An exposed β-strand beside a helix poses a double chemical problem. The strand's backbone needs hydrogen-bond partners in the right register, while the helix offers hydrophobic side chains interspersed with charges. The target here, a DUF3194 domain-containing protein from a Candidatus Bathyarchaeota archaeon, presented such a site to a nanobody. All structures and effects were obtained by computation, not by experiment.

Target sequence: MTERRTSLSALTYEELERICDIAEEAARKYIVSKVPKEGISDLTISVSLESSESLNINVDVEVRLSPIYGNVNVKELVRGSVKAAFKAVEKHLSSIRRMSHEQCGVHTKN

Starting nanobody: QVQLQESGGGLVQAGGSLRLSCAASGGTIIPFDMAWFRQAPGKAREFAAGINRNGDSTDYEDSVKGRFTISRDNAKNTMYLQMNSLKPEDTAVYYCAAFALVYDEEEGRITLKNYWGKGTQVTVSS

Structure prediction before any mutation:
Amino acid sequence: MTERRTSLSALTYEELERICDIAEEAARKYIVSKVPKEGISDLTISVSLESSESLNINVDVEVRLSPIYGNVNVKELVRGSVKAAFKAVEKHLSSIRRMSHEQCGVHTKN
Amino acid sequence: QVQLQESGGGLVQAGGSLRLSCAASGGTIIPFDMAWFRQAPGKAREFAAGINRNGDSTDYEDSVKGRFTISRDNAKNTMYLQMNSLKPEDTAVYYCAAFALVYDEEEGRITLKNYWGKGTQVTVSS
């Protein structure tokens, strides 16, 4: 199967892209719920997928705040945003139908 | 890890019934949502029925609703598909599958674990 997909490669490209979007949206929404946009000097949310014997979704958040928000705990803000991403992805994948959708053939890139 | 083995397939006349079993080894099915998929010759594998890990939520493809019943027995480490009122269109290889979503808080990682059986043939003759 390397070009025959494992069970994880059964997800369509659209579903994988949707999962990444959901994780990013949830993390971003969490952060702006705690600090207004003008208080955020830099925000990078990286969502990456690793597909081998399992599908791994990695969420990495880096945030810099303007000095007027120096009392905000950035470590806690980041932790909360990653948790929000996990919960949103979990909710999206709660449908057994979605987690088990299979692509026909080997036809996406690779 | 978990290995899944289907059984109970075979040849049956239209209108008949079959009960498929999916026995797990190498681990327990308790943490897994589980499903049956089927693949007819020349077609894509399609979802037929699913059951959540608690056994209290089920879902069915429209073409099998009212005819198929999915169930699980965690104590026997086995999932079942009761297939009634079988039609020639139900002819396919039936696969069982198990899925779990795991969160690693330390790594900020979400892992989707899936396992598939090798399939059992169901043939419905007229």

Numbering runs sequentially along each chain, without an antibody scheme. In the starting model, CDR3 residues G108, I110 and L112 paired backbone to backbone with target V59, I57 and L55. Binder L101 and Y103 lay against the helix bearing target F86, E90 and L93, while binder D59 and E61 formed salt bridges with target R97. All mutations were in the binder, and each mutant was compared with its parent, the best design up to that point.

## Mutant 1: D59Y, T111G, L112I

With D59Y, T111G and L112I, the predicted association seemed to deteriorate. The mutations removed the charge that paired with target R97 in CDR2, removed a CDR3 hydrogen bond to target N56, and reshaped the side chain resting on target L8, L55 and M99. No reliable pose emerged, so the new contacts were unknown.

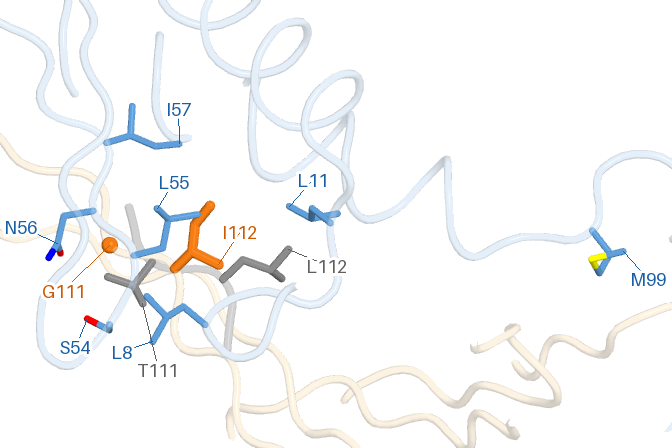
L112I and T111G near target L8, L55 and N56, with old side chains gray, new ones orange and target residues blue. These views use one predicted model apiece and draw its polar contacts as dashes; only those that persist from model to model count as bonds in the text.

## Mutant 2: F99S, L112F, N114F

In silico, F99S, L112F and N114F lowered the expected affinity. In the parent's CDR3, F99 had rested on target M99 and S100, and N114 had grazed target L8. New rings at 112 and 114 might have crowded that leucine, but the placement was too uncertain to tell.

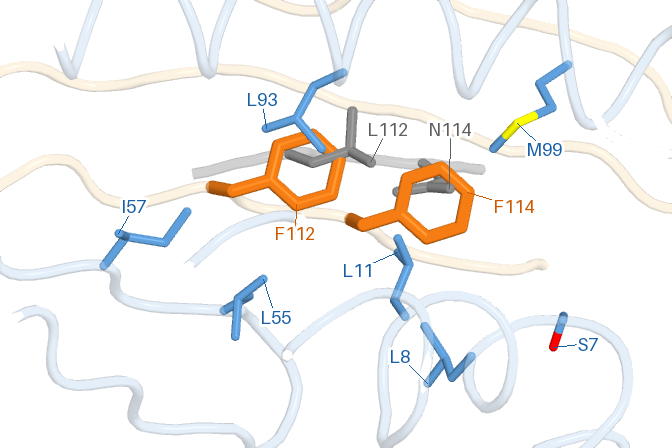
L112F and N114F beside target L8, L55 and M99.

## Mutant 3: D33N, F99Y, I110T

The mutant carrying D33N, F99Y and I110T was predicted to bind more loosely than the parent. D33, in CDR1, had touched target I96, and I110 had leaned on target F86. Threonine keeps isoleucine's branching but offers a hydroxyl to that nonpolar ring. This was one possible cost among several in a mutant that could not be confidently docked.

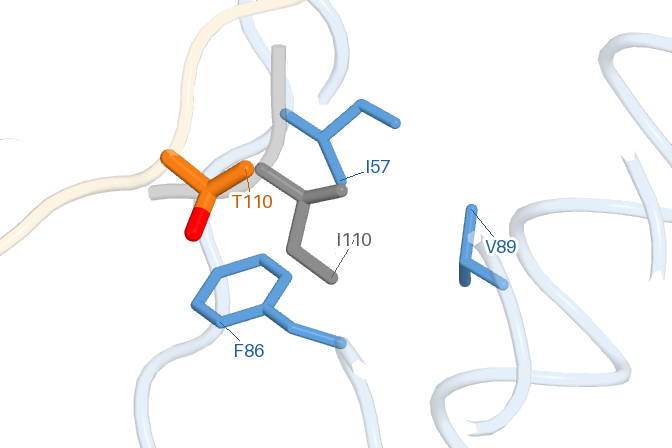
I110T with target I57, F86 and V89.

## Mutant 4: F99Q, L101Y, T111W

With F99Q, L101Y and T111W, modelled recognition of the target was poorer than in the parent. L101 had fitted against target E90 and L93, and T111 had hydrogen-bonded to target N56. Both became bulky aromatics while position 99 turned polar. Without a dependable pose, these effects could not be separated.

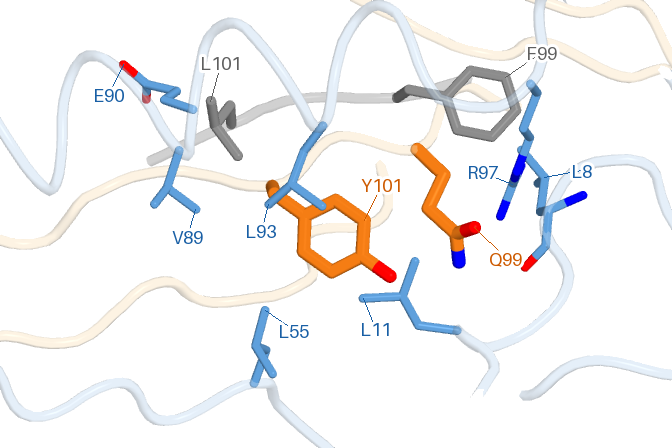
L101Y and F99Q near target E90, L93 and R97.

## Mutant 5: I110Y, L112V, N114H

The I110Y, L112V, N114H mutant showed poorer predicted binding. Binder positions 110 and 112 both paired with the target strand, and their side chains met target F86 and L8, respectively. Enlarging one and shortening the other may have spoiled the fit, although the model settled on no convincing arrangement and histidine's role remained unknown.

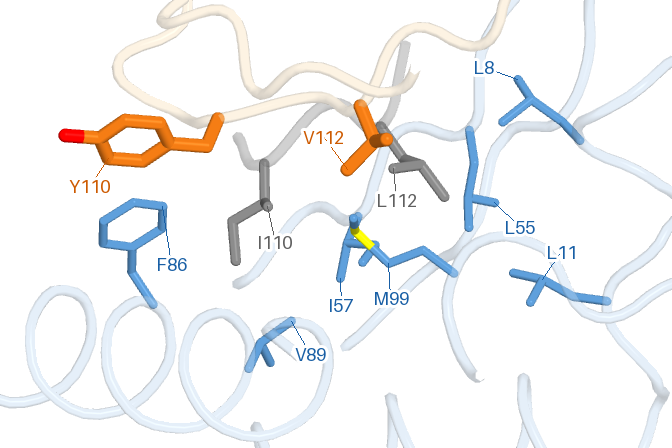
I110Y and L112V, laid onto the parent's pose, with target L8, L55, I57 and F86.

## Mutant 6: I51G, F99M, L112Q

With I51G, F99M and L112Q, the computed association seemed to weaken, and the pose was unresolved. I51, in CDR2, had only brushed target I96, though glycine could loosen the nanobody's own fold. Glutamine at 112 put an amide where leucine had met the nonpolar target L8, L55 and M99, a plausible but unisolated penalty.

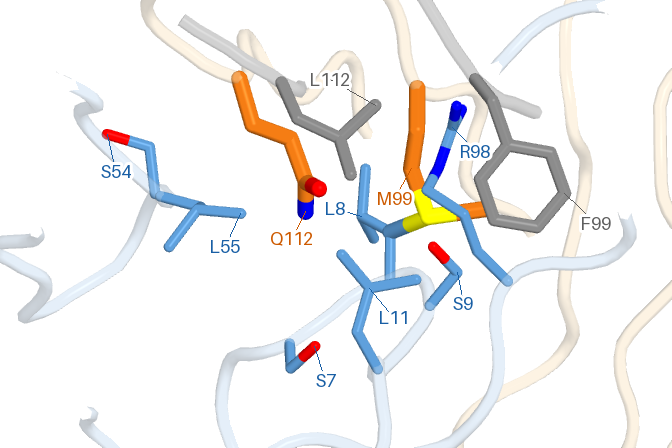
L112Q and F99M near target L8, L11 and L55.

## Mutant 7: N114I

In silico, N114I alone reduced the expected affinity. The asparagine had made only glancing contact with target L8, and a hydrophobic replacement might have looked a natural partner for leucine. Yet the mutant had no trustworthy pose. The parent's contacts did not explain this sensitivity.

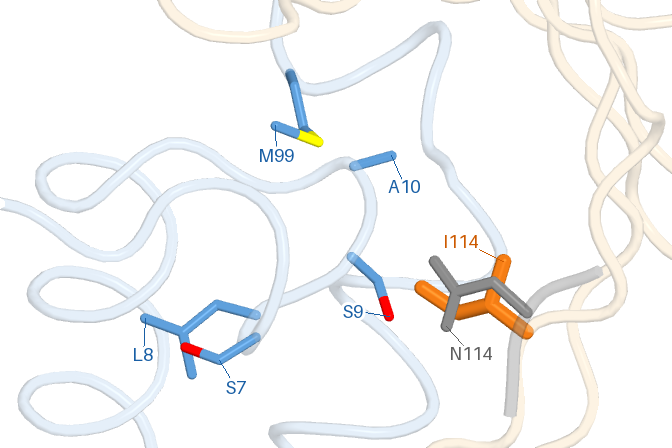
N114I beside target S7, L8 and S9.

## Mutant 8: Y103L, R109S, I110L

The Y103L, R109S, I110L combination was predicted to be a looser binder than the parent. Binder Y103 and I110 had both touched target F86, and R109 had reached across target N56 to hydrogen-bond with N58. The leucines preserved hydrophobicity, whereas serine lacked arginine's reach. No firm pose was available to show which mattered.

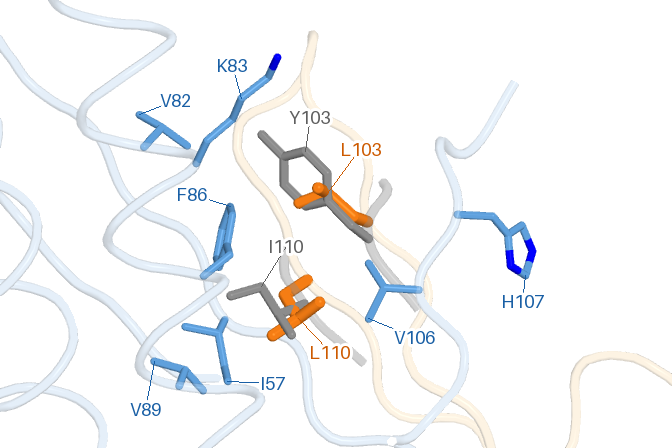
I110L and Y103L around target V82, F86 and V89.

## Mutant 9: T28I, Y103L, N114D

With T28I, Y103L and N114D, predicted recognition improved over the parent. L103 kept the contact with target F86 and added K83, D114 lightly touched target R4 and L8, and position 28 in CDR1 still made no lasting contact.

The pose shifted. Binder E105 met target K83 and binder E106 formed a salt bridge with target R79, while binder D33 left target I96 and binder F47 and E61 left target R97. No single mutation could be credited, but Y103L, also present in mutant 8, was evidently tolerable. All three were carried forward.

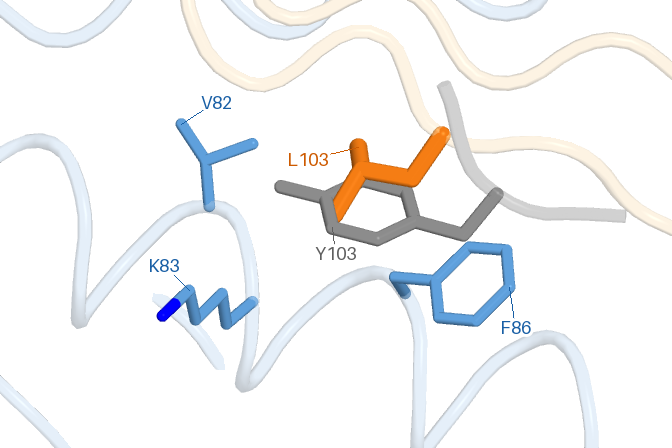
Y103L against target V82, K83 and F86.

## Mutant 10: L103V

The L103V mutant showed poorer computed binding than the new parent. Valine still touched target F86 but no longer K83. As the pose moved, binder L101 lost target F86 and L93, and new contacts from binder L112 to target L93 and binder D114 to target R97 did not compensate. Valine was probably too short for this stretch of helix.

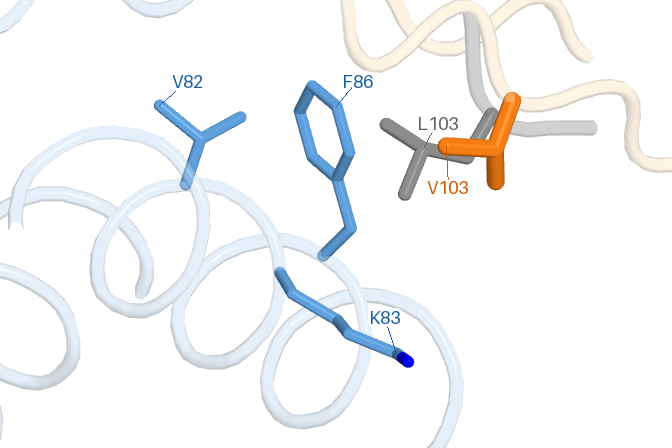
L103V with target V82, K83 and F86.

## Mutant 11: F32L, L112I, K113S

With F32L, L112I and K113S, the predicted association seemed to improve. I112 retained leucine's backbone bond to target L55 and its packing on L8 and L55, and also reached target I57 and L93. S113 skimmed target L8 and S54, while position 32 in CDR1 remained without a steady partner.

In the shifted pose, binder D114 gained a salt bridge with target R97. Against this, binder D33 approached the like-charged target E90, and binder L101, E106 and I110 lost contacts with target L93, R79 and I57, respectively. Isoleucine's branching may have suited the strand, but its effect was not isolated, and it had also appeared in mutant 1. This mutant became the parent.

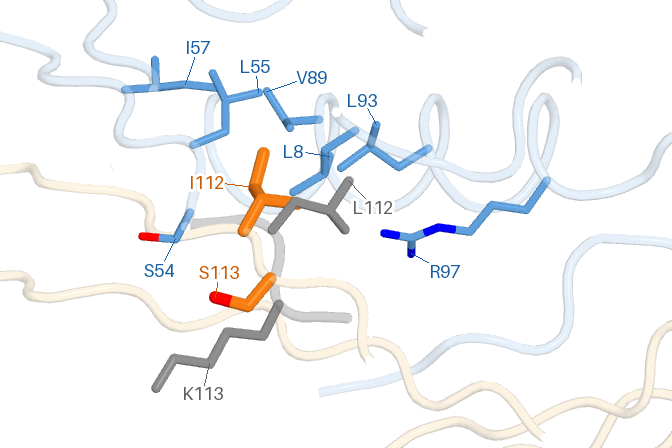
L112I and K113S among target L8, S54, L55, I57 and L93.

## Mutant 12: D114L

In silico, D114L sharply lowered the expected affinity. Aspartate had lain against target L8 and paired with target R97. Leucine did neither, though its backbone bonded to target L55 in an altered pose. Binder F99, E105 and I112 also lost contacts with target R97, R79 and L93, respectively. Together with N114I, this suggested that position 114 needed a polar side chain.

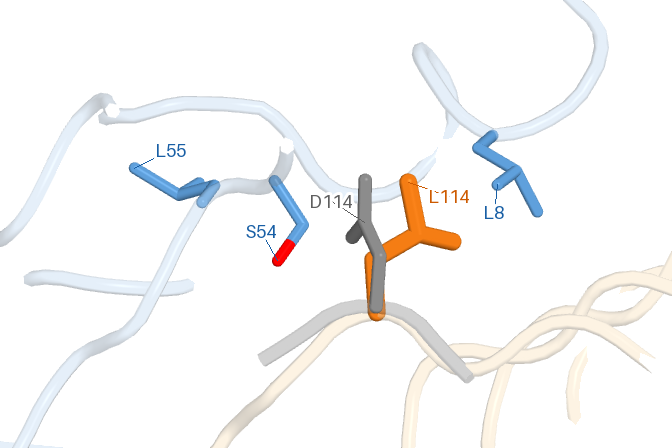
D114L, with the parent laid onto the new pose, near target L8, S54 and L55.

## Mutant 13: T111R

T111R was predicted to bind less tightly than the parent. Threonine's hydrogen bond to target N56 disappeared, and arginine rested on target S54 instead. Binder E106 regained target R79 and binder D114 bonded to the backbone of target L8, without making up the loss. A short hydroxyl side chain apparently suited the neighbouring strand better.

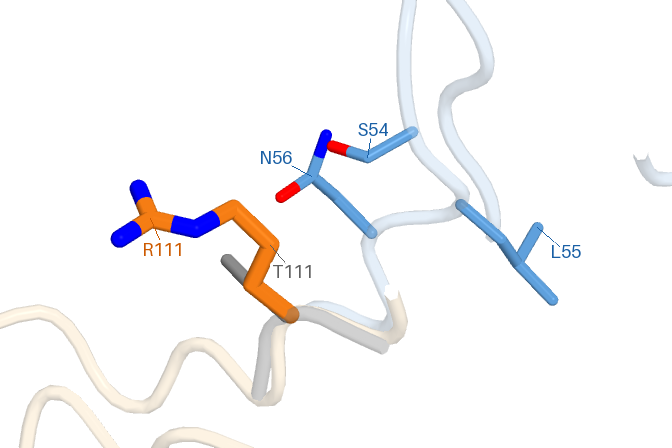
T111R alongside target S54, L55 and N56.

## Mutant 14: T58K, T111R, I112Q

With T58K, T111R and I112Q, modelled recognition was far poorer than in the parent, and no credible pose was found. T58, in CDR2, had lacked a regular target partner, and T111R was already unfavorable alone. The further loss may have come from placing glutamine among the hydrophobic target L8, L55, I57 and L93.

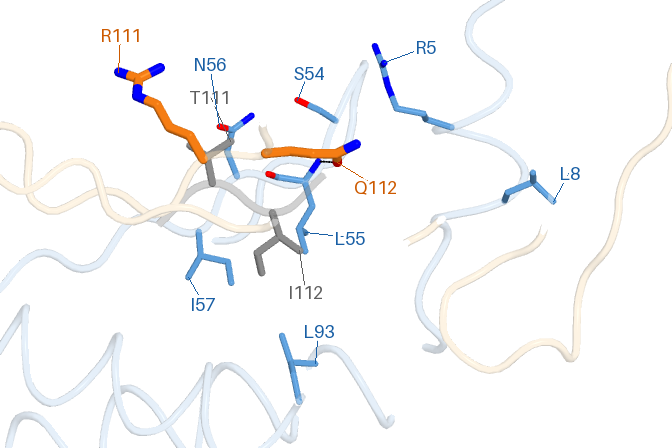
I112Q and T111R near target L8, L55, N56 and I57.

## Mutant 15: F99D, R109H, D114L

The F99D, R109H, D114L mutant showed much poorer predicted binding and could not be placed reliably. In the parent, F99 had rested on target R97, and R109 had formed a salt bridge with target E50, which a shorter, mostly neutral histidine would struggle to keep. However, D114L alone had already caused a large loss, so little could be concluded about its companions.

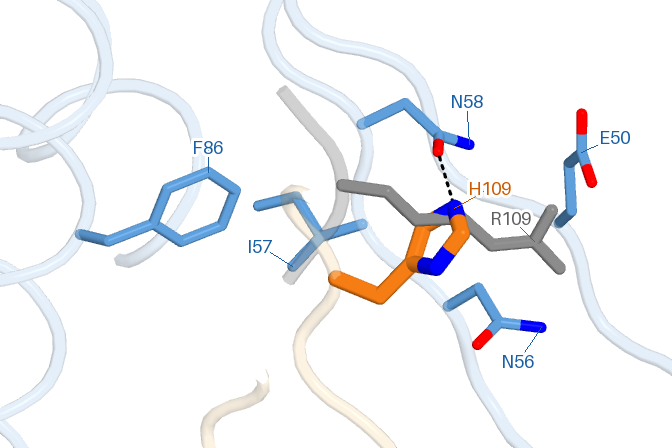
R109H with target E50, N56 and N58.

## Mutant 16: R109P

With R109P, the computed association seemed to deteriorate greatly. Proline touched target N58 but gave up the salt bridge to target E50 and the packing on N56. The pose shifted, binder E106 replaced E105 at target R79, and binder G108 lost its backbone bond to target V59. Proline has a constrained backbone and no amide hydrogen, so it probably disturbed strand pairing besides removing the charge.

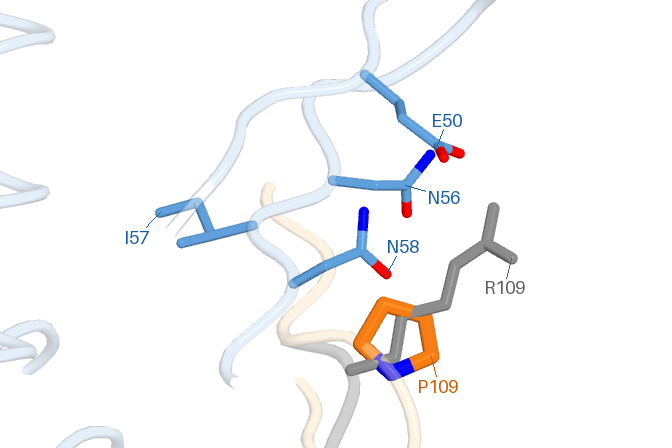
R109P beside target E50, N56, I57 and N58.

## Mutant 17: F99A

In silico, F99A raised the expected affinity. The ring had lain on target R97, whereas alanine just brushed target T6 and L8. In the new pose, binder L101 recovered target L93, binder D33 escaped target E90, and binder L103 and I112 lost target V82 and L93, respectively. Removing bulk may have let the nanobody settle with less repulsion. Earlier substitutions at 99 had all come with other mutations, so they did not test this idea. F99A was kept.

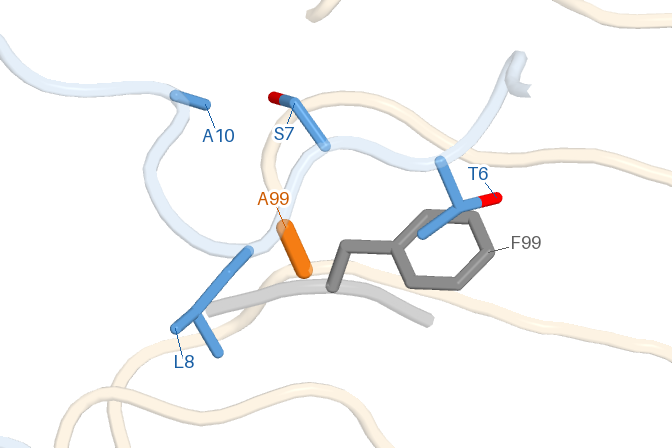
F99A, with the parent laid onto the new pose, near target T6, S7 and L8.

## Mutant 18: A99F, L103Y, D114N

The A99F, L103Y, D114N mutant, which restored three starting residues, was predicted to bind far more loosely than the parent. The pose moved, with binder F99 meeting target R98, Y103 staying on target F86, and N114 slipping from target L8 to graze T6 and S7. Binder I112 regained target L93. The outcome supported the parent's residues as a set without apportioning credit.

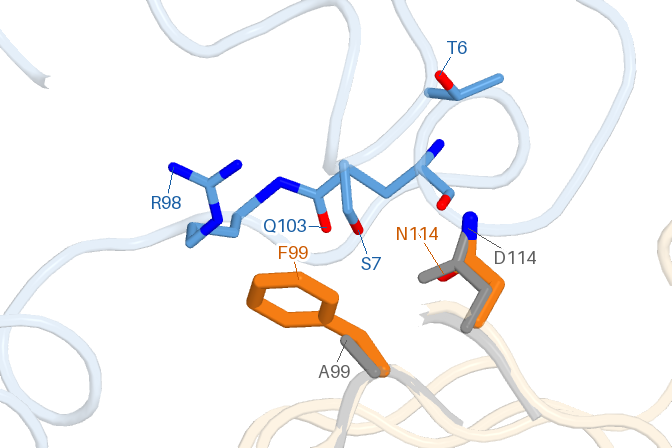
D114N and A99F, with the parent laid onto the new pose, near target T6, S7 and R98.

## The design and the site

The best design was mutant 17, carrying T28I, F32L, F99A, Y103L, L112I, K113S and N114D. It was predicted to bind far better than the starting nanobody, though its interface was modelled with only moderate confidence.

Final nanobody: QVQLQESGGGLVQAGGSLRLSCAASGGIIIPLDMAWFRQAPGKAREFAAGINRNGDSTDYEDSVKGRFTISRDNAKNTMYLQMNSLKPEDTAVYYCAAAALVLDEEEGRITISDYWGKGTQVTVSS

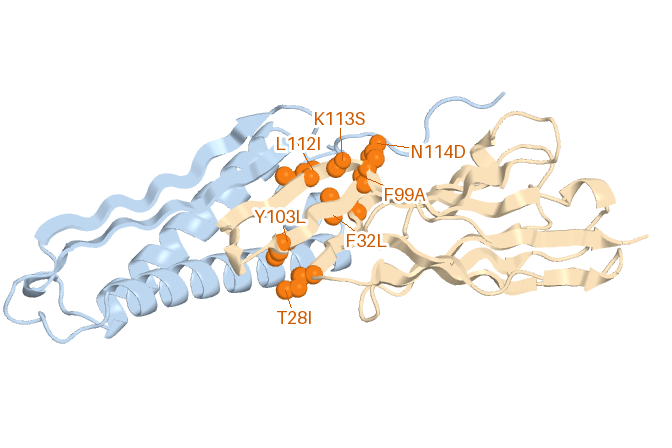
The final complex, with the target pale blue, the binder pale orange and side chains that differ from the start as orange spheres.

The predictions favored a CDR3 that extended the target's sheet, with binder G108, I110 and I112 bonded to the backbone of target V59, I57 and L55. Aliphatic side chains at 110 and 112 covered target F86 and L55. Between these pairing residues, the models preferred polar partners, with R109 bonding to target N58 and T111 to target N56.

Along the helix, binder L101 met target L93, L103 met F86, E105 met K83, and I30 from CDR1 met E90. The predictions favored leucine's reach at 103, a small alanine at 99, and aspartate at 114 beside target L8, although its salt bridge was not a feature of the final model. They argued against proline at 109, arginine at 111, valine at 103 and aliphatic residues at 114, and, less directly, against glutamine at 112.